Scientist: The target is a DUF6876 family protein from Bacteroidota, possibly just one domain of it: METTLSPQEIRENLAQFHGTENFYKHPLCNVIWTDGAQYVIDSCNAHWLVSDVSIQCDALKDKSEFIKVQLSCENEKGTLEYTNGNGKLLHVHEYRYTDFPLDVIAFYYTNGTLLLPSEY

The starting antibody Fv, numbered sequentially along each chain, is: VH: EVQLVESGGGLVQPGGSLRLSCAASGFTYKINTMHWVRQAPGKGLEWVASISTIVGKSYYADSVKGRFTISADTSKNTAYLQMNSLRAEDTAVYYCARLHGSAFVLSDYFDYWGQGTLVTVSS VL: DIQMTQSPSSLSASVGDRVTITCRASQSTTNGVAWYQQKPGKAPKLLIYSNNKLQSGVPSRFSGSRSGTDFTLTISSLQPEDFATYYCQQDNLPPFTFGQGTKVEIK

In silico complex, binder last:
Amino acid sequence: METTLSPQEIRENLAQFHGTENFYKHPLCNVIWTDGAQYVIDSCNAHWLVSDVSIQCDALKDKSEFIKVQLSCENEKGTLEYTNGNGKLLHVHEYRYTDFPLDVIAFYYTNGTLLLPSEY
Amino acid sequence: EVQLVESGGGLVQPGGSLRLSCAASGFTYKINTMHWVRQAPGKGLEWVASISTIVGKSYYADSVKGRFTISADTSKNTAYLQMNSLRAEDTAVYYCARLHGSAFVLSDYFDYWGQGTLVTVSS
Amino acid sequence: DIQMTQSPSSLSASVGDRVTITCRASQSTTNGVAWYQQKPGKAPKLLIYSNNKLQSGVPSRFSGSRSGTDFTLTISSLQPEDFATYYCQQDNLPPFTFGQGTKVEIK
């Protein structure tokens, strides 16, 4: 039996990730991610997002010890903002098209690890 | 019901040591982070130390770096602050607090605070 | 890098007055602000998170807003139990810094 989760159900499930049992490794850069980030991949068909974020955070790691990454989606377009822990902009990437199912999502990156804010 | 309870405060001479504990209860999950915030008499809030076991890092305010050590025992949902080489300016009420975050809010916030434990450093 | 300057440092007001407290960021930021209330001898208590979201159990007379680098806490009609010190905070990464506090005294 298979069920398709609504955006609201995905948000509710994401809120339950308060830590991680497993870490997952990016194939091309020295970044790992948590069960929460993996759930975004699986529930939102978003390996492209987590991979892009991992590569960009690895490139930015010497500019900030902590990076917040926020995807905002509107009209099937996406804006991916990378900030330090004080909300100062480090980098922006624009997606001309995305079918990401949520209006917004954020990740934290620090010490080589990509995670959800609820896991931090 | 979520609670944070500090213990271990007291009177100590300069140069002495104390170990504070913060016991967390009422959470349905293991606590991976904890924060210590202190307040000297009549003064504002000052962050002291933080630990995140998920990312394997501990953080310290410059005023305590090298003297204080934060640690956690996740099996007991308890965090500790080992305070060595205490000085008069370390006199304060020490609070433990949980920082809460979400992928859907603008910023993290301290949603739970303990009642505090008083540390007095006096000769 | 980003300093949060809180004003005023103290104020006196009468029951029923509208009270406004401001925190100003030294630079542009995408972060939201949390506001805390602390009564004498008590732990701080969260009032507002993400600029304008009310924590559960907080009376609706408390509200928050943002304009550019200015973040505002408003008490629409001051009550005797609102006599306290108020702090703002916006950091996601240590060091966590609080505004220096605003003491609200009732005349």
């Amino acid at each position: 039996m298979e069920t398709t989760l609504s955006p609201q159900e995905i948000r509710e499930n994401l809120a339950q990730f308060h830590g991680t049992e497993n870490f997952y490794k990016h194939p091309l850069c020295n970044v790992i991610w948590t069960d929460g980030a993996q759930y975004v991949i699986d529930s939102c068909n978003a390996h492209w997002l987590v991979s892009d974020v991992s590569i960009q955070c690895d490139a930015l790691k010497d500019k900030s010890e902590f990076i917040k990454v926020q995807l905002s989606c509107e009209n099937e377009k996406g804006t991916l903002e990378y900030t330090n822990g004080n909300g100062k902009l480090l980098h922006v990437h624009e997606y001309r098209y995305t079918d990401f199912p949520l209006d917004v999502i954020a990740f934290y990156y620090t010490n080589g690890t990509l995670l959800l804010p609820s896991e931090y | 019901e979520v609670q944070l309870v500090e213990s271990g405060g007291g009177l100590v001479q300069p140069g002495g040591s104390l170990r504070l504990s913060c016991a967390a209860s009422g959470f349905t999950y293991k606590i991976n982070t904890m924060h210590w915030v202190r307040q000297a008499p009549g003064k504002g809030l000052e962050w002291v130390a933080s630990i995140s076991t998920i990312v394997g890092k501990s953080y310290y305010a410059d005023s305590v770096k090298g003297r204080f050590t934060i640690s956690a025992d996740t099996s007991k949902n308890t965090a500790y602050l080992q305070m060595n080489s205490l000085r008069a300016e370390d006199t304060a009420v020490y609070y433990c607090a949980r920082l809460h975050g979400s992928a859907f809010v603008l910023s993290d916030y301290f949603d739970y605070w303990g009642q505090g434990t008083l540390v007095t450093v006096s000769s | 890098d980003i300093q949060m300057t809180q004003s005023p440092s103290s104020l006196s007001a009468s029951v029923g007055d509208r009270v406004t407290i401001t925190c100003r960021a030294s630079q542009s930021t995408t972060n939201g602000v949390a506001w805390y209330q602390q009564k004498p001898g008590k732990a701080p208590k969260l009032l507002i998170y993400s600029n304008n979201k009310l924590q559960s159990g907080v009376p609706s007379r408390f509200s928050g807003s943002r304009s550019g680098t200015d973040f505002t806490l408003t008490i629409s009609s001051l009550q005797p139990e609102d006599f306290a010190t108020y702090y703002c905070q916006q950091d996601n990464l240590p060091p966590f810094t609080f505004g220096q506090g605003t003491k609200v005294e009732i005349k």

Where does it sit?

Colleague: The heavy chain reaches target helix residues R11 and L14, the H18 to T20 loop, strand residues including K68, A106 and Y108, and the terminal Y120. The light chain covers target F66 and the G85 to G87 loop. Every structure and binding effect here comes from prediction, not laboratory measurement.

Scientist: The first trial changes light T to S at position 30 and N to H at position 31. What do the originals touch?

Colleague: T30 hydrogen-bonds to the backbone of target G87, while N31 bonds to that of G85 and lies against N86. The pair is predicted to be severely damaging, leaving no reliable placement for the antibody. This glycine-rich loop may need closely fitted polar partners, though neither mutation can be blamed individually.

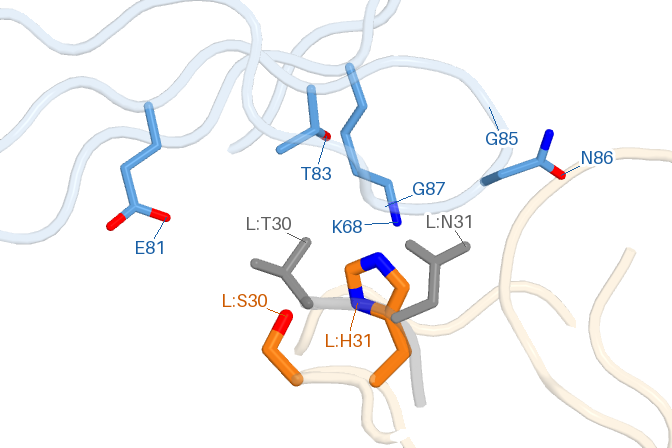
Light T to S at position 30 and N to H at position 31 near target G85, N86 and G87, with old side chains gray, new ones orange and target residues blue. These views use one predicted model apiece and draw its polar contacts as dashes; the text goes by what most predictions agree on, which may be fewer bonds.

Scientist: What about heavy G to A at position 101 with V to I at position 105?

Colleague: Both are in CDR-H3, where G101 grazes target P117 and S118, and V105 brushes K68. The combination is predicted to be advantageous and becomes the best design so far. A101 now rests on P117, while I105 still only brushes K68, and heavy D108 loses its packing against target Y108. The added methyl may fill a small gap beside the proline, but the mutations are not tested separately.

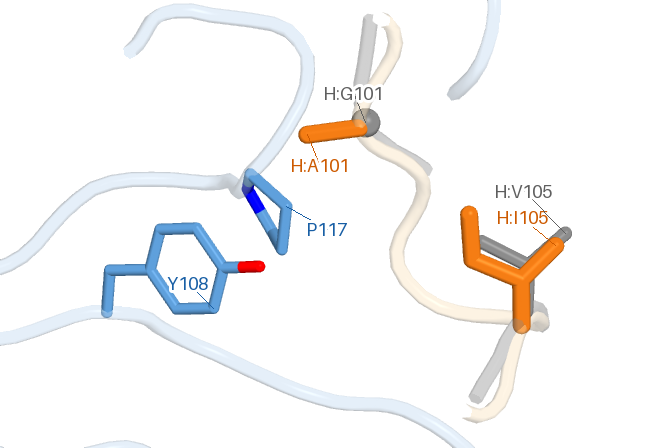
Heavy G to A at position 101 and V to I at position 105, with target Y108 and P117.

Scientist: Then heavy T to I at position 33 and L to G at position 106?

Colleague: T33 lies against target Y120, and the backbone of L106 hydrogen-bonds to K68. Together the mutations are predicted to be very damaging, and no dependable complex emerges. Isoleucine might crowd Y120, or glycine might loosen CDR-H3.

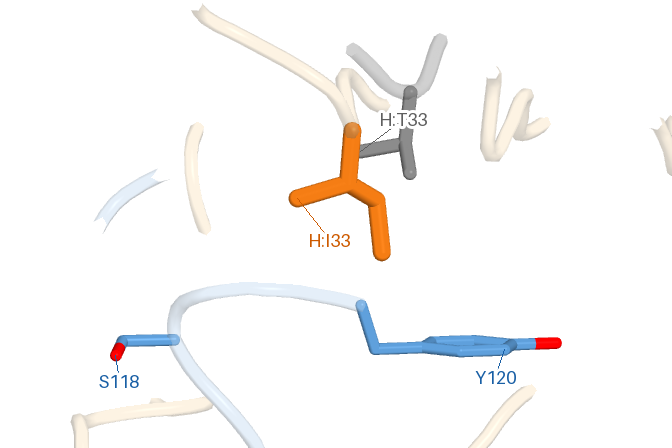
Heavy T to I at position 33, with target S118 and Y120.

Scientist: How about heavy N to R at position 32 and S to D at position 102?

Colleague: N32 hydrogen-bonds to the backbone of target H18, and S102 skims P117. This trial is predicted to be damaging. R32 only grazes H18, G19 and T20, without that bond, and D102 makes faint contact with P117 and S118. The missing bond is a plausible cause, since arginine is long for a spot that asparagine reaches.

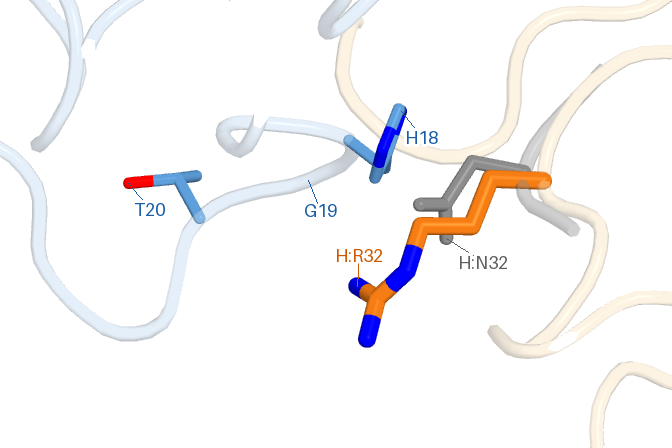
Heavy N to R at position 32, with target H18, G19 and T20.

Scientist: In CDR-L3, what happens with light N to S at position 92 and L to E at position 93?

Colleague: N92 contacts target F66 and G85, sharing a backbone hydrogen bond with G85, and L93 leans on F66 and Y120. The result is predicted to be heavily damaging, with no trustworthy binding arrangement. Placing a charge between aromatic rings is probably costly, although the serine may contribute.

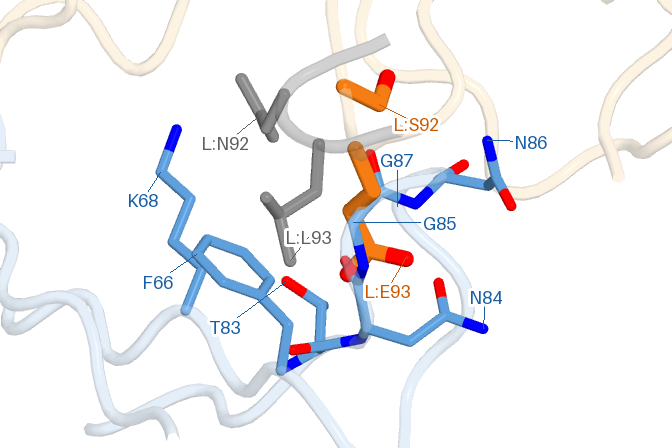
Light N to S at position 92 and L to E at position 93, laid onto the earlier design's pose near target F66, K68 and G85.

Scientist: And heavy A to L at position 101, alone?

Colleague: A101 sits against target P117. Leucine is predicted to be severely damaging, and the antibody has no credible placement. Because this is a single mutation, the position is clearly sensitive: there seems to be room for a methyl but not a larger, branched group.

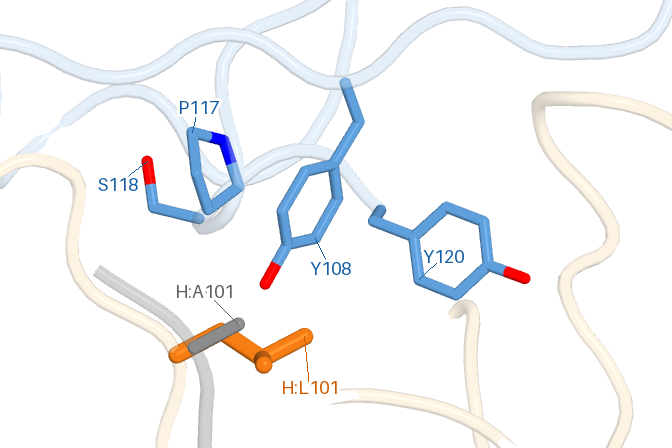
Heavy A to L at position 101, with target Y108, P117, S118 and Y120.

Scientist: Suppose heavy S to D at position 102 comes with D to P at position 108.

Colleague: S102 skims target P117, and heavy D108 hydrogen-bonds to target Y108. The pair is predicted to be tolerated, without a gain, so it is not kept. D102 grazes P117 and S118, and P108 only brushes the tyrosine. That hydrogen bond appears dispensable, and suspicion for the earlier loss with D102 shifts toward R32.

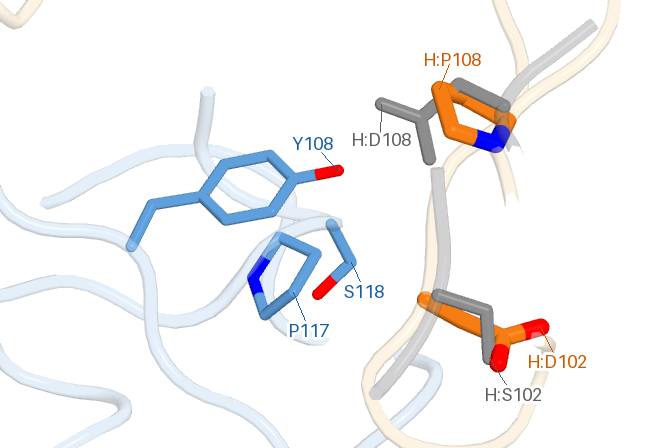
Heavy S to D at position 102 and D to P at position 108, with target Y108, P117 and S118.

Scientist: What of heavy V to H at position 55 with light P to Y at position 94?

Colleague: V55, in CDR-H2, nestles against target T110, T113 and L115, with a backbone hydrogen bond to N111. P94 just reaches Y120. Changing both is predicted to be strongly damaging, and the complex cannot be modelled with confidence. Histidine may be too large and polar for valine's niche, or replacing proline may reshape CDR-L3.

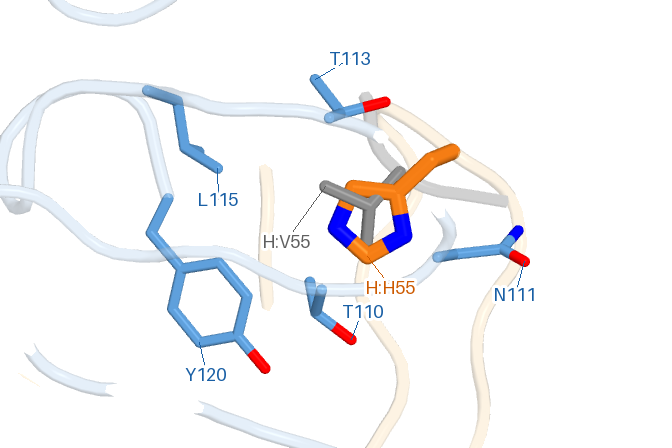
Heavy V to H at position 55, with target T110, N111, T113 and L115.

Scientist: Next is light P to Y at position 95.

Colleague: P95 has no consistent contact with the target. Tyrosine is predicted to be highly advantageous, giving a new best design so far. Y95 hydrogen-bonds to target E65. Elsewhere, heavy L99 gains contact with Y120, heavy A101 meets Y108, and light N31 bonds to K68, while light N92 lets go of G85. Tyrosine's reach and hydroxyl suit the glutamate, and removing proline may also let the interface settle differently.

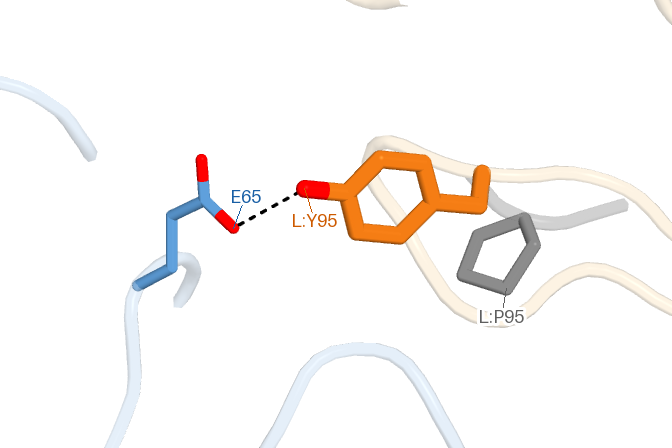
Light P to Y at position 95, with target E65.

Scientist: And light Q to L at position 90?

Colleague: Q90 makes no lasting target contact. Leucine is predicted to be tolerated, with little change, and is not carried forward. It also stays off the target. Heavy A103 gains contact with P117, while heavy F104 loses V104 and light I2 loses N86, shifts that apparently balance.

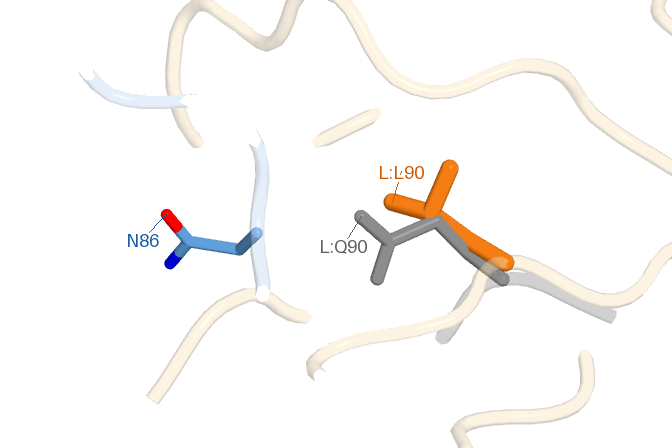
Light Q to L at position 90, with target N86.

Scientist: How do heavy L to A at position 106 and light N to D at position 92 fare?

Colleague: Here L106 touches target Q70, and N92 lies against N86, bonding to its backbone. The mutations are predicted to be tolerated, leaving the best design so far unchanged. Heavy A106 has no regular contact, while D92 still touches and hydrogen-bonds to N86. Heavy F104 loses V104, and light N31 loses a bond to the N86 backbone. The leucine side chain seems expendable here, and aspartate probably works by resembling asparagine in shape.

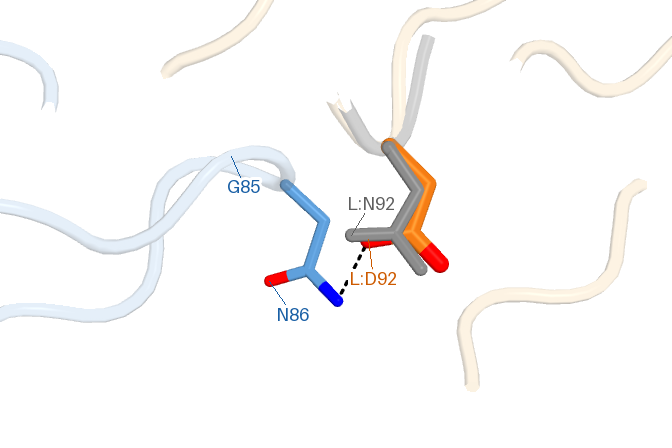
Light N to D at position 92, with target G85 and N86.

Scientist: What about heavy T to S at position 33 and S to N at position 52?

Colleague: Both originals touch target Y120, and T33 now also hydrogen-bonds to its backbone. This pair is predicted to be advantageous and becomes the best design so far. S33 keeps the bond but gives up the packing, N52 lies against Y120, and heavy F104 loses V104. Trimming one neighbor while enlarging the other may fit the tyrosine better, but the contacts do not clearly explain the gain.

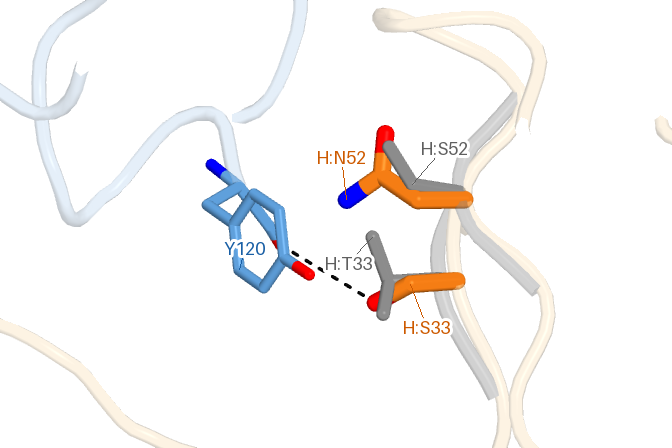
Heavy T to S at position 33 and S to N at position 52, with target Y120.

Scientist: Then heavy I to L at position 54 and L to R at position 99?

Colleague: I54 covers target G19, T20 and F23, and L99 touches Y120. The exchange is predicted to be tolerated, with no net benefit, and is not retained. L54 additionally reaches L115 and E119, and R99 still touches Y120 while bonding to the backbones of P117 and Y120. Other contacts appear too, but heavy V55 loses L115, A101 loses Y108 and L106 loses A106 on the target, perhaps cancelling the gains.

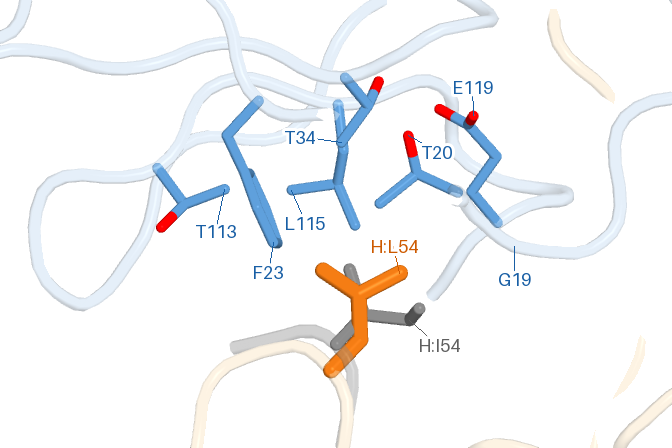
Heavy I to L at position 54, with target G19, T20, F23, L115 and E119.

Scientist: And heavy L to I at position 106 with light L to M at position 93?

Colleague: L106 rests on target K68, Q70 and A106. L93 touches F66, G85 and Y108, with a backbone bond to G85. These mutations are predicted to be tolerated, about level with the best design so far, and are not adopted. I106 loses K68, which gains a salt bridge with heavy D108. M93 keeps F66 and the G85 bond, trading Y108 for K68 and Y120. Similar nonpolar side chains seem interchangeable here.

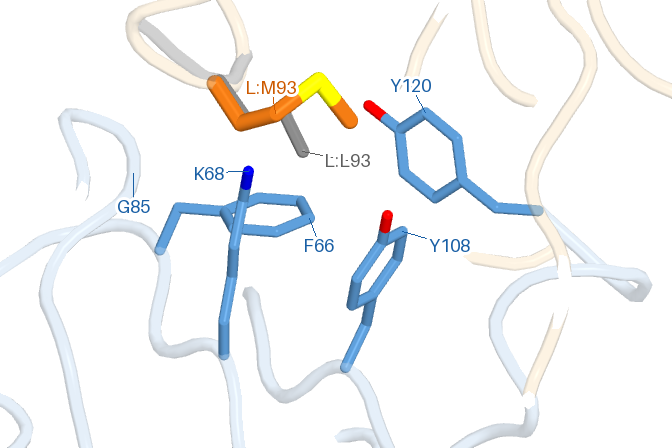
Light L to M at position 93, with target F66, K68, G85, Y108 and Y120.

Scientist: Which design is best overall?

Colleague: The one carrying heavy S33, N52, A101 and I105 with light Y95. It is predicted to be far better than the start, with a confidently modelled interface: VH: EVQLVESGGGLVQPGGSLRLSCAASGFTYKINSMHWVRQAPGKGLEWVASINTIVGKSYYADSVKGRFTISADTSKNTAYLQMNSLRAEDTAVYYCARLHASAFILSDYFDYWGQGTLVTVSS VL: DIQMTQSPSSLSASVGDRVTITCRASQSTTNGVAWYQQKPGKAPKLLIYSNNKLQSGVPSRFSGSRSGTDFTLTISSLQPEDFATYYCQQDNLPYFTFGQGTKVEIK

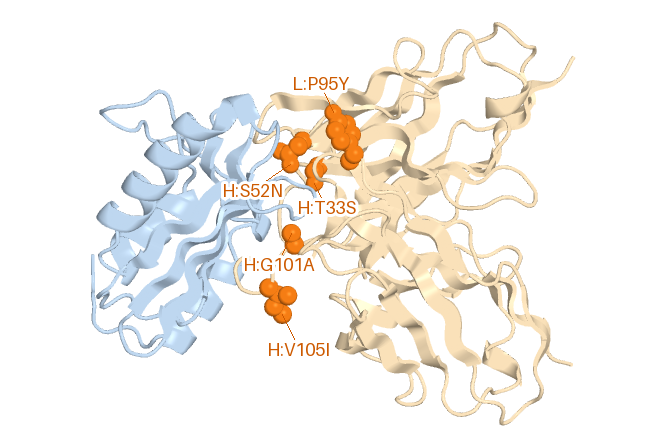
The final complex, with the target pale blue, the binder pale orange and side chains differing from the start as orange spheres.

Scientist: So what does this target want from a binder?

Colleague: The predictions favor tyrosine at light 95, reaching target E65, and a small side chain at heavy 101, against P117. They favor compact polar residues at heavy 33 and 52 around Y120, and nonpolar ones at heavy 54, heavy 55 and light 93. Heavy N32 and light T30 and N31 supply hydrogen bonds to the target's loop backbones, while heavy A103 bonds to target A106 and heavy F104 covers R11 and L14.

The clearest thing to avoid is bulk at heavy 101. Paired mutations also argue, less directly, against arginine at heavy 32, histidine at heavy 55, glutamate at light 93 and disturbing light 30 and 31. Extra contacts alone do not guarantee better predicted binding.